# Swaps in a minibinder against an XRE-family transcriptional regulator

The target is a DNA-binding transcriptional regulator with an XRE-family HTH domain, from Bittarella massiliensis.

Target sequence, possibly one domain of the protein: MVGDKIREIRKEHNMTQEQLAQKIGVKRSVVSKYETGNIVPSIDQLYKIADVFSIWIGELLDNMTGDIIDNVIKKSAGAIVYGALQKEDEEIERTNAKLDIIVEIMFEELNEKGQQVAVERVQELARIAEYRKPSGPSQPQAKESEPDSDPNNA

Starting minibinder: SREEQRRRLRRWFRRNERRVRRALRALREAGEEFPGVDPEALRPAEDELQQFFMVLFEIFVRALDRIDAA

Folding the sequences together gives this model.
Amino acid sequence: MVGDKIREIRKEHNMTQEQLAQKIGVKRSVVSKYETGNIVPSIDQLYKIADVFSIWIGELLDNMTGDIIDNVIKKSAGAIVYGALQKEDEEIERTNAKLDIIVEIMFEELNEKGQQVAVERVQELARIAEYRKPSGPSQPQAKESEPDSDPNNA
Amino acid sequence: SREEQRRRLRRWFRRNERRVRRALRALREAGEEFPGVDPEALRPAEDELQQFFMVLFEIFVRALDRIDAA
């Protein structure tokens, strides 16, 4: 946060919160609130702080975006992982339901000859390319066949 | 010079804007790509990024005004 950067630079300059407050025209309690993040300094105050330390205002604001994004991602990671695990469980349950149907028919409705024929029919289906699971994506694909229209843009 | 300051400020804004937009797009795509993820569980994160983008924009406009007024 910008408050952490202000505190860091202030301490590097061996300056107390009171001394910084005097130089930027606020009470010490306001500097304390800036540094804890309770109050975000105005742009005018950020320029005053930058002037006190003889730095460009962008140095106070560098990495602020990264810190915000990292915090947001950390807060949302649990929700993403939980949802992915629940989706995987649902797929397992659907597979088990199919197996339950097959097992019930195989052992409670078919005789031994019918069971043998059922196995043969499943093996026949497995030889039909349309009904097979796709191969993994190990084949090279031209990802760049989608035109990127302009290498000159940033 | 003032033109140099404007150029540095625009680069700063574009760099940070791009990062926020990329993060926001990634959150939205995660909500669509993983149907088990409740989109409402991600909304506070999206709102925080949108609010932060508005803060970035306010900082940019005020800094430009300061450079132009100098």

All structures and binding outcomes here are computed, and none has been measured.

## R15H/L27A

The affinity of the R15H/L27A mutant is predicted to sink below that of the starting design, which remains our reference, the best design so far. Both swaps lie in binder helix 1, where R15 forms a salt bridge with target D62 and L27 grazes target V72 and S76. The mutant cannot be placed reliably, but a shorter, mostly neutral histidine would plausibly lose the bridge.

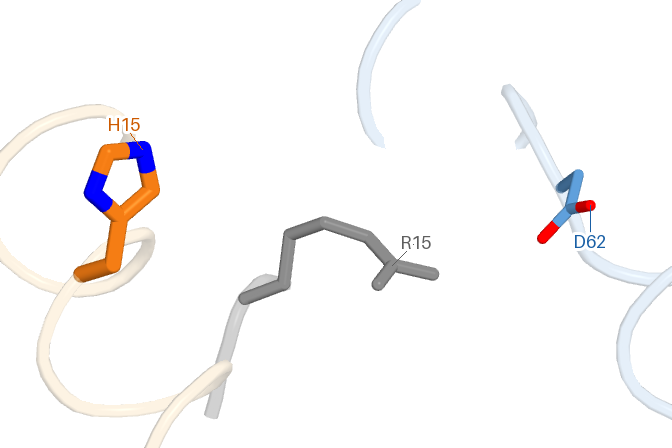
R15H near target D62, with the mutant laid onto the reference pose, the old side chain gray, the new one orange and the target residue blue. Throughout, dashed lines are the polar contacts of just the one model drawn; the text goes by what most predictions agree on, which may be fewer bonds.

## F52Y

Relative to the reference, F52Y strengthens the predicted association. In binder helix 2, F52 rests against target M64, T65 and I68. Tyrosine keeps the ring against T65 and I68 and adds hydrogen bonds to the side chain and backbone of T65. These apparently outweigh the packing lost at target M64 and, elsewhere, at I43 and Y47. F52Y is carried forward.

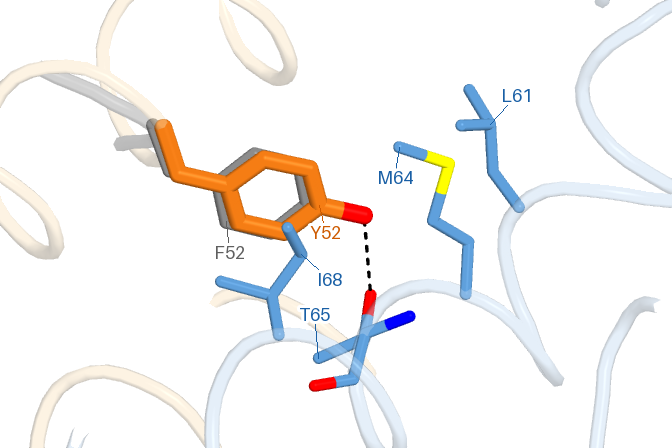
F52Y among target L61, M64, T65 and I68, with the old binder laid onto the new pose.

## R10Y/R15K/R19H/L49S

In this mutant, the binder's modelled hold is far weaker, and the reference stays. Binder R10 has no lasting partner, but R15 pairs with target D62, R19 hydrogen-bonds to the D62 backbone, and L49 covers target I69 and V72. No dependable pose emerges, so we can only infer that shortening the two engaged arginines, or putting serine against a hydrophobic patch, does the harm.

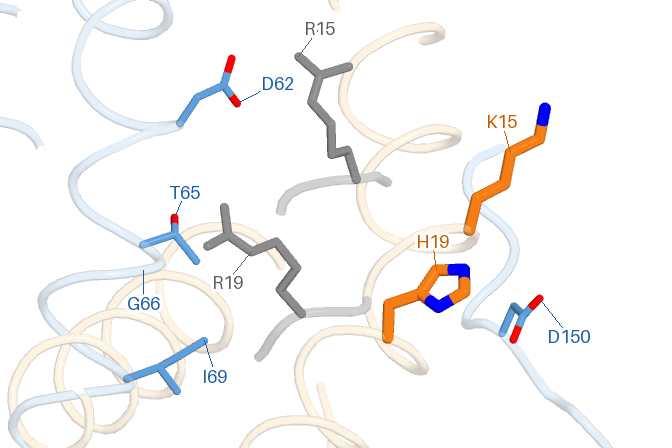
R19H and R15K laid onto the reference pose, near target D62, T65, G66 and I69.

## A45Q

For A45Q, predicted binding deteriorates sharply, and the mutant is set aside. A45, in binder helix 2, only brushes target V72 and S76. The longer, polar glutamine may be hard to accommodate in this particular reference, but without a trustworthy pose the contacts cannot explain the loss.

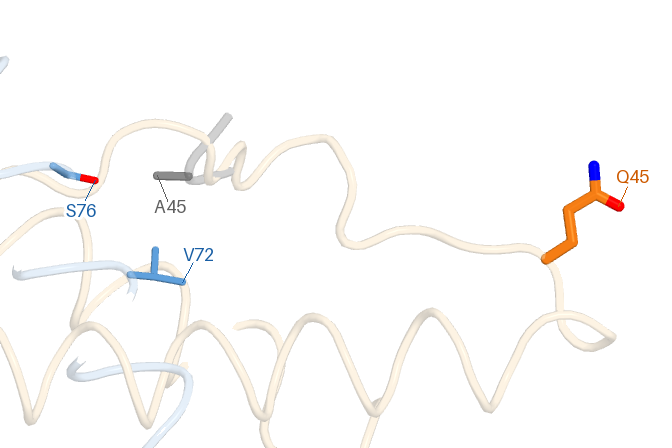
A45Q laid onto the reference pose beside target V72 and S76.

## V55Q/I59V

With V55Q/I59V, the modelled complex seems more tightly bound, and both helix 2 swaps enter the reference. Binder Q55 lies against target I43, as the valine did. V59 keeps the isoleucine's contact with target L61 and, although smaller, also meets Y47. The helix may settle more comfortably here, but neither swap can be credited alone.

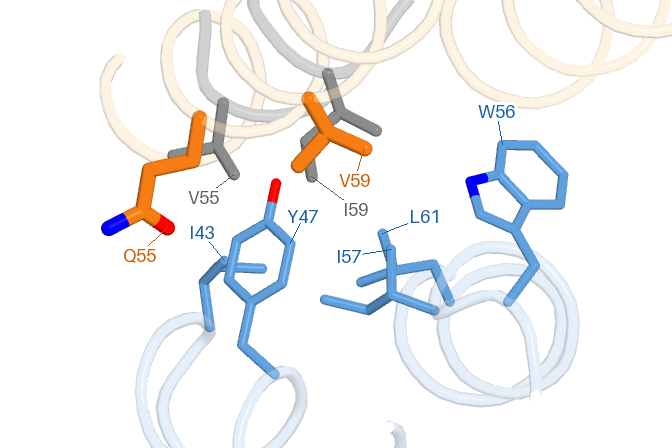
I59V and V55Q with target I43, Y47, W56, I57 and L61.

## A30I/V37A/A45Q/A63E

This mutant's predicted binding outperforms the reference, and all four swaps are kept. In binder helix 2, A63 only skims target W56, whereas E63 accepts hydrogen bonds from Y47 and W56. Binder Q45 stretches along target V72, K75 and S76, well beyond alanine's reach. Near target I80, binder position 30 stays marginal and V37A gives up its contact.

A45Q alone is predicted to be very harmful, yet here it belongs to an improvement. Its companions may help it fit, or may simply outweigh its cost.

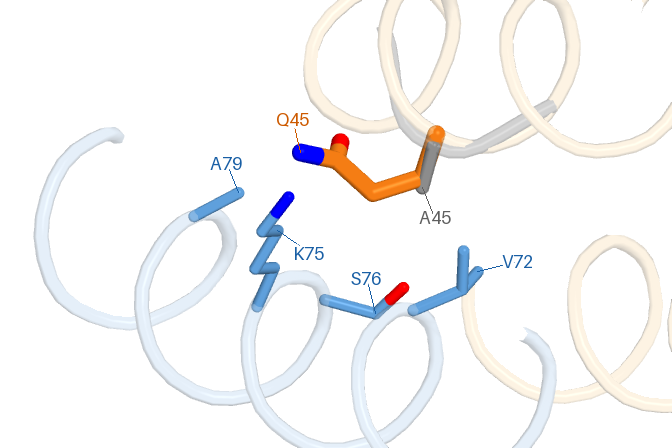
A45Q with target V72, K75, S76 and A79, the old binder laid onto the new pose.

## R15Y/R19Y/A23K/L42H

The computed affinity of this mutant falls far below the reference, which stands. Binder Y15 loses the salt bridge to target D62, and Y19 trades a hydrogen bond to the D62 backbone for contact with I69. Binder K23 still touches target I69, while H42 abandons the leucine's place against target S76 and I80. The pose shifts, perhaps because both helices lose anchors together.

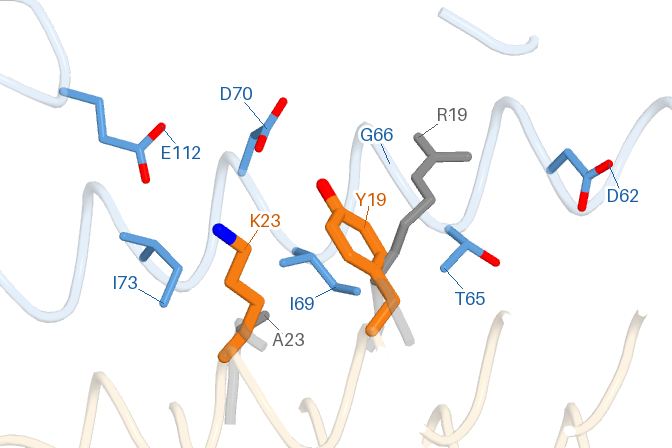
R19Y and A23K near target D62, T65, I69 and I73.

## L9E/R19M/A23K/E33V

These helix 1 swaps greatly weaken the predicted association and are dropped. Binder M19 lies on target T65 and I69 but cannot donate arginine's hydrogen bond to the D62 backbone. Binder E9 gains a hydrogen bond to target W56 while binder E63 loses its own, and the pose moves. Binder K23 stays on target I69, and E33V removes only a faint contact. The lost bonds are plausible causes, though no swap is isolated.

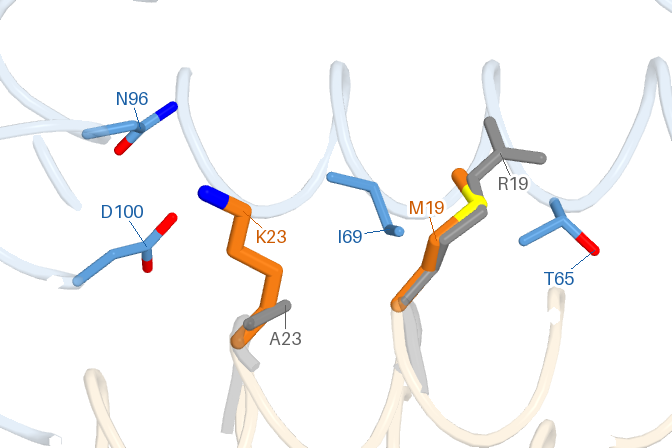
R19M and A23K near target T65 and I69, with the old binder laid onto the new pose.

## R15W/L42R/Q55H/R66K

In this mutant, the binder's hold is expected to be weaker, so the reference is retained. Binder W15 only grazes target D62 and has no charge to pair with it. Binder R42 leaves target I80 and scarcely reaches S76, suggesting that a charged group replaces leucine poorly here. Binder H55 preserves the contact with target I43, and position 66 remains peripheral. The shifted pose gains a salt bridge from binder R62 to target D44, evidently without making up the difference.

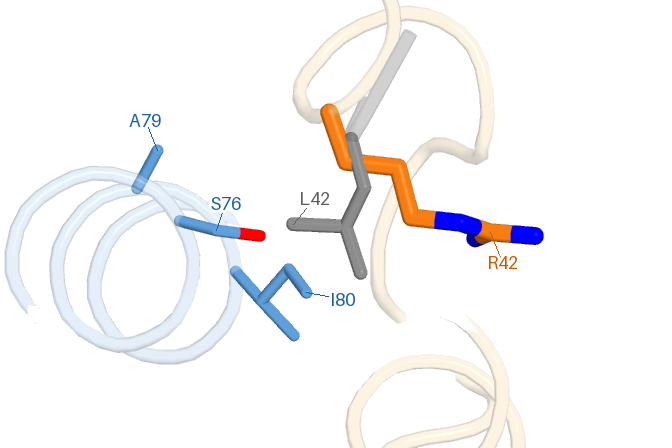
L42R beside target S76, A79 and I80.

## Y52Q

For Y52Q, computed binding deteriorates, and tyrosine stays. Binder Q52 still hydrogen-bonds to the side chain of target T65 and touches I68, but loses the T65 backbone bond and the contact with M64. Taken with F52Y, this suggests that the site favors a ring and a hydroxyl together, since neither phenylalanine nor a flexible amide matches tyrosine.

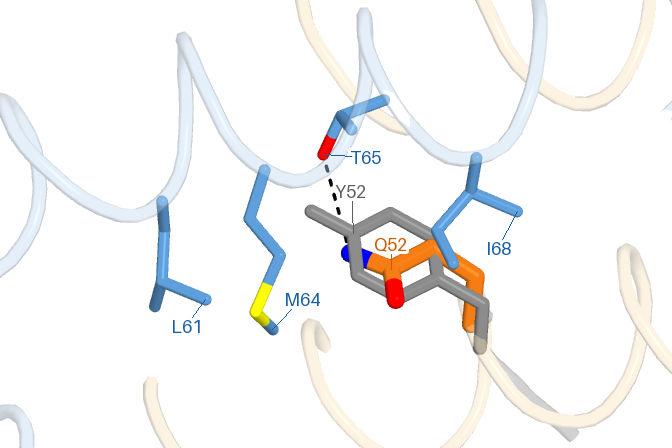
Y52Q among target L61, M64, T65 and I68, with the old binder laid onto the new pose.

## E33D

With E33D, the modelled complex seems about as tightly bound, and the reference is unchanged. E33, at the end of binder helix 1, makes only glancing contact with target Q123, and the shorter aspartate has no regular partner. Although the pose shifts, the charge is conserved and little seems to depend on that contact.

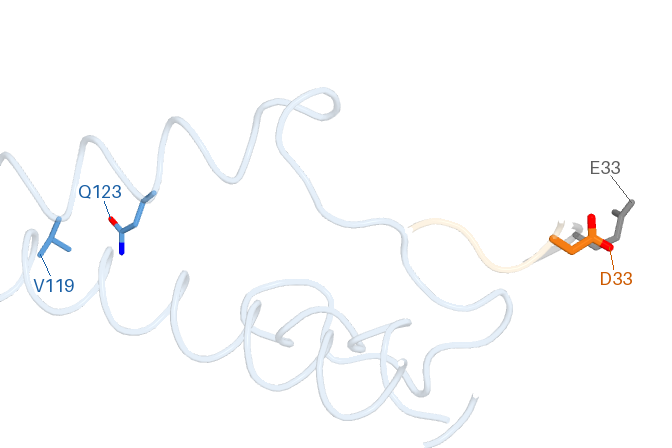
E33D with target V119 and Q123.

## R22A

The R22A mutant's predicted binding roughly parallels the reference, and the swap is not adopted. Neither side chain at this helix 1 position engages the target consistently, though the pose moves. This binder arginine appears dispensable, which argues against positive charge being useful merely for its own sake.

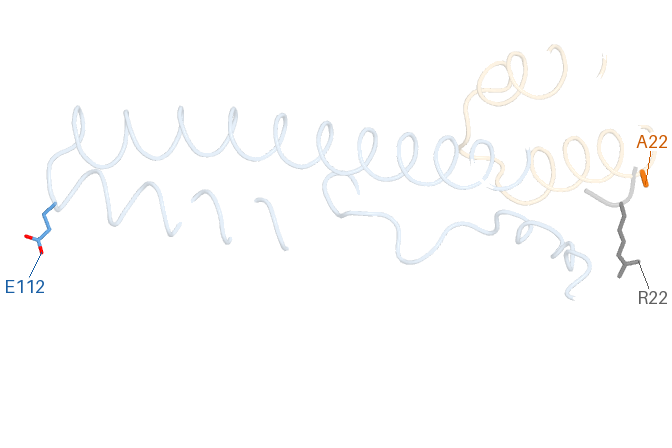
R22A with target E112.

## N16Q

The N16Q mutant's affinity is predicted to rise above the reference, and the swap is carried forward. In binder helix 1, both amides hydrogen-bond to target D62 and T65, so the partners alone do not explain the gain. Glutamine's extra methylene may ease the bonding geometry. Elsewhere, binder L56 now settles against target L61.

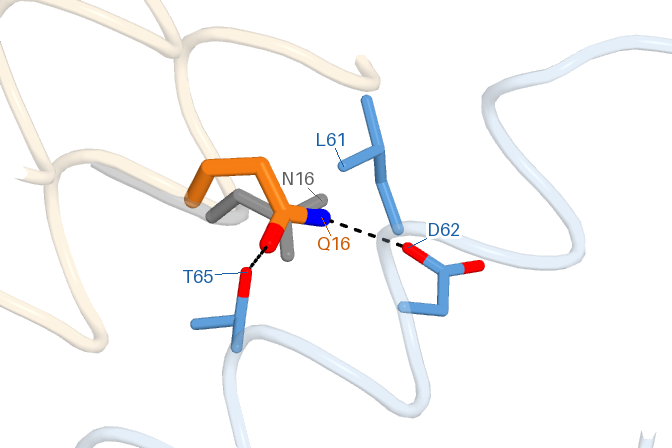
N16Q beside target L61, D62 and T65.

## A26L/I30T/E48L/L49V

Relative to the reference, these swaps weaken the modelled association and are discarded. In binder helix 1, L26 reaches target V72, I73 and S76, where alanine hardly made contact, and position 30 moves from target I73 to S76 and I80. In helix 2, however, E48L removes a salt bridge to target K75, and L49V withdraws from target I69 and V72. Binder L42 also loses its packing. The losses on helix 2 seem to exceed the gains on helix 1.

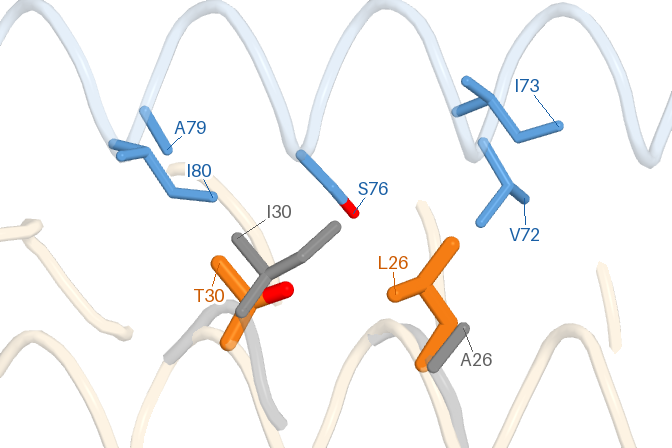
I30T and A26L near target V72, I73, S76 and I80, with the old binder laid onto the new pose.

## W12Y/L49S

In the W12Y/L49S mutant, the binder's predicted hold is weaker, and neither swap is kept. Binder Y12 retains tryptophan's contacts with target W56, G58 and D62 and adds a hydrogen bond to the G58 backbone, but leaves L61. Binder S49 loses target I69 and only skims V72. Reduced hydrophobic burial at either position could account for the result.

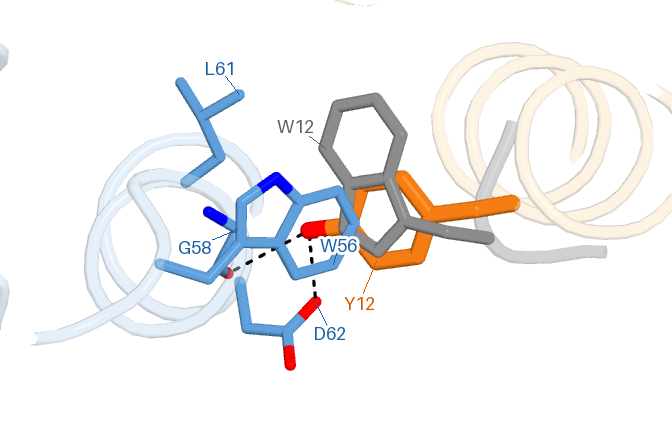
W12Y among target W56, G58, L61 and D62.

## E48R/E63F

For E48R/E63F, binding is computed to deteriorate, so both helix 2 glutamates remain. Binder R48 finds a hydrogen bond to target N71, but puts a positive charge near K75, where glutamate made a salt bridge. Binder F63 nestles against target Y47, W56 and I57, yet cannot reproduce glutamate's hydrogen bonds to Y47 and W56. The charge reversal, the lost bonds or both may be responsible.

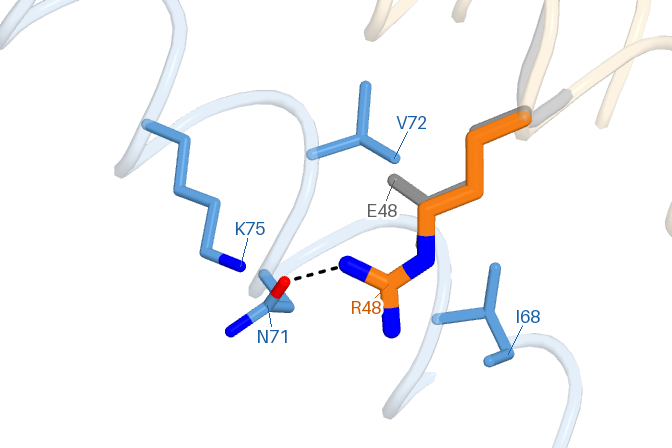
E48R near target I68, N71, V72 and K75, with the old binder laid onto the new pose.

## R15F/V59N

With R15F/V59N, the modelled complex seems far more loosely bound, and the reference stands. Binder F15 gives up the salt bridge to target D62 and finds no replacement. Binder N59 hydrogen-bonds to target Y47 but loses valine's contacts with I43 and L61, and the pose shifts. A polar amide probably suits that nonpolar patch poorly, though its cost cannot be separated from that of R15F.

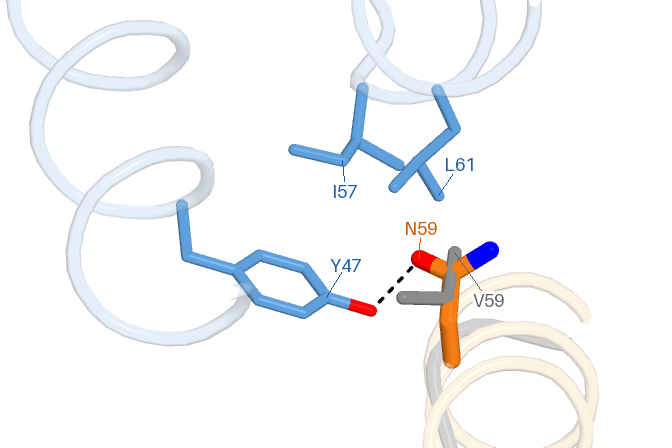
V59N beside target Y47, I57 and L61, with the old binder laid onto the new pose.

## The final design

The best design overall carries N16Q/A30I/V37A/A45Q/F52Y/V55Q/I59V/A63E. Its interface is modelled with confidence, and its predicted binding is far better than that of the starting design.

Final sequence: SREEQRRRLRRWFRRQERRVRRALRALREIGEEFPGADPEALRPQEDELQQYFMQLFEVFVRELDRIDAA

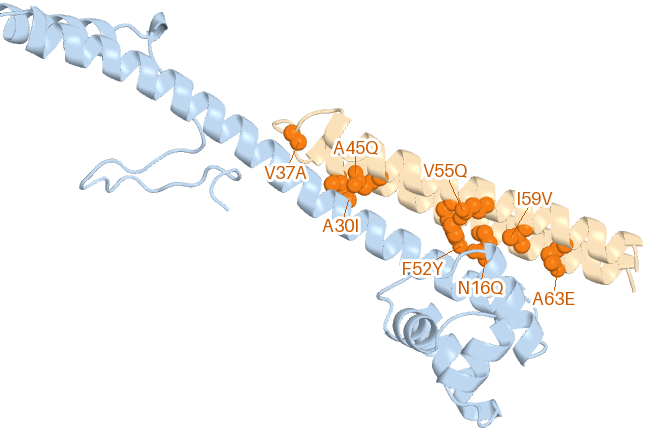
The final complex, with the target pale blue, the binder pale orange and side chains that differ from the start as orange spheres.

## What this target wants from a binder

The predictions favor a polar network around target D62 and T65. Single swaps support tyrosine at binder position 52 and glutamine at 16. Binder R15 and R19 complete the network, and every mutant replacing either fares worse, although always alongside other swaps.

Around this network, the favored design covers hydrophobic surface: binder W12 on target W56 and L61, binder V59 on target I43, Y47 and L61, binder L49 on target I69 and V72, and binder L42 on target I80. It also places glutamates opposite suitable partners, with binder E48 facing target K75 and binder E63 facing target Y47 and W56.

Mostly on the evidence of combined swaps, the predictions discourage smaller or polar residues at binder position 49, polar or charged ones at 42 and 59, and a positive charge beside target K75. Glutamine at binder position 45 is favored only in combination, and a new contact should always be weighed against the ones it displaces.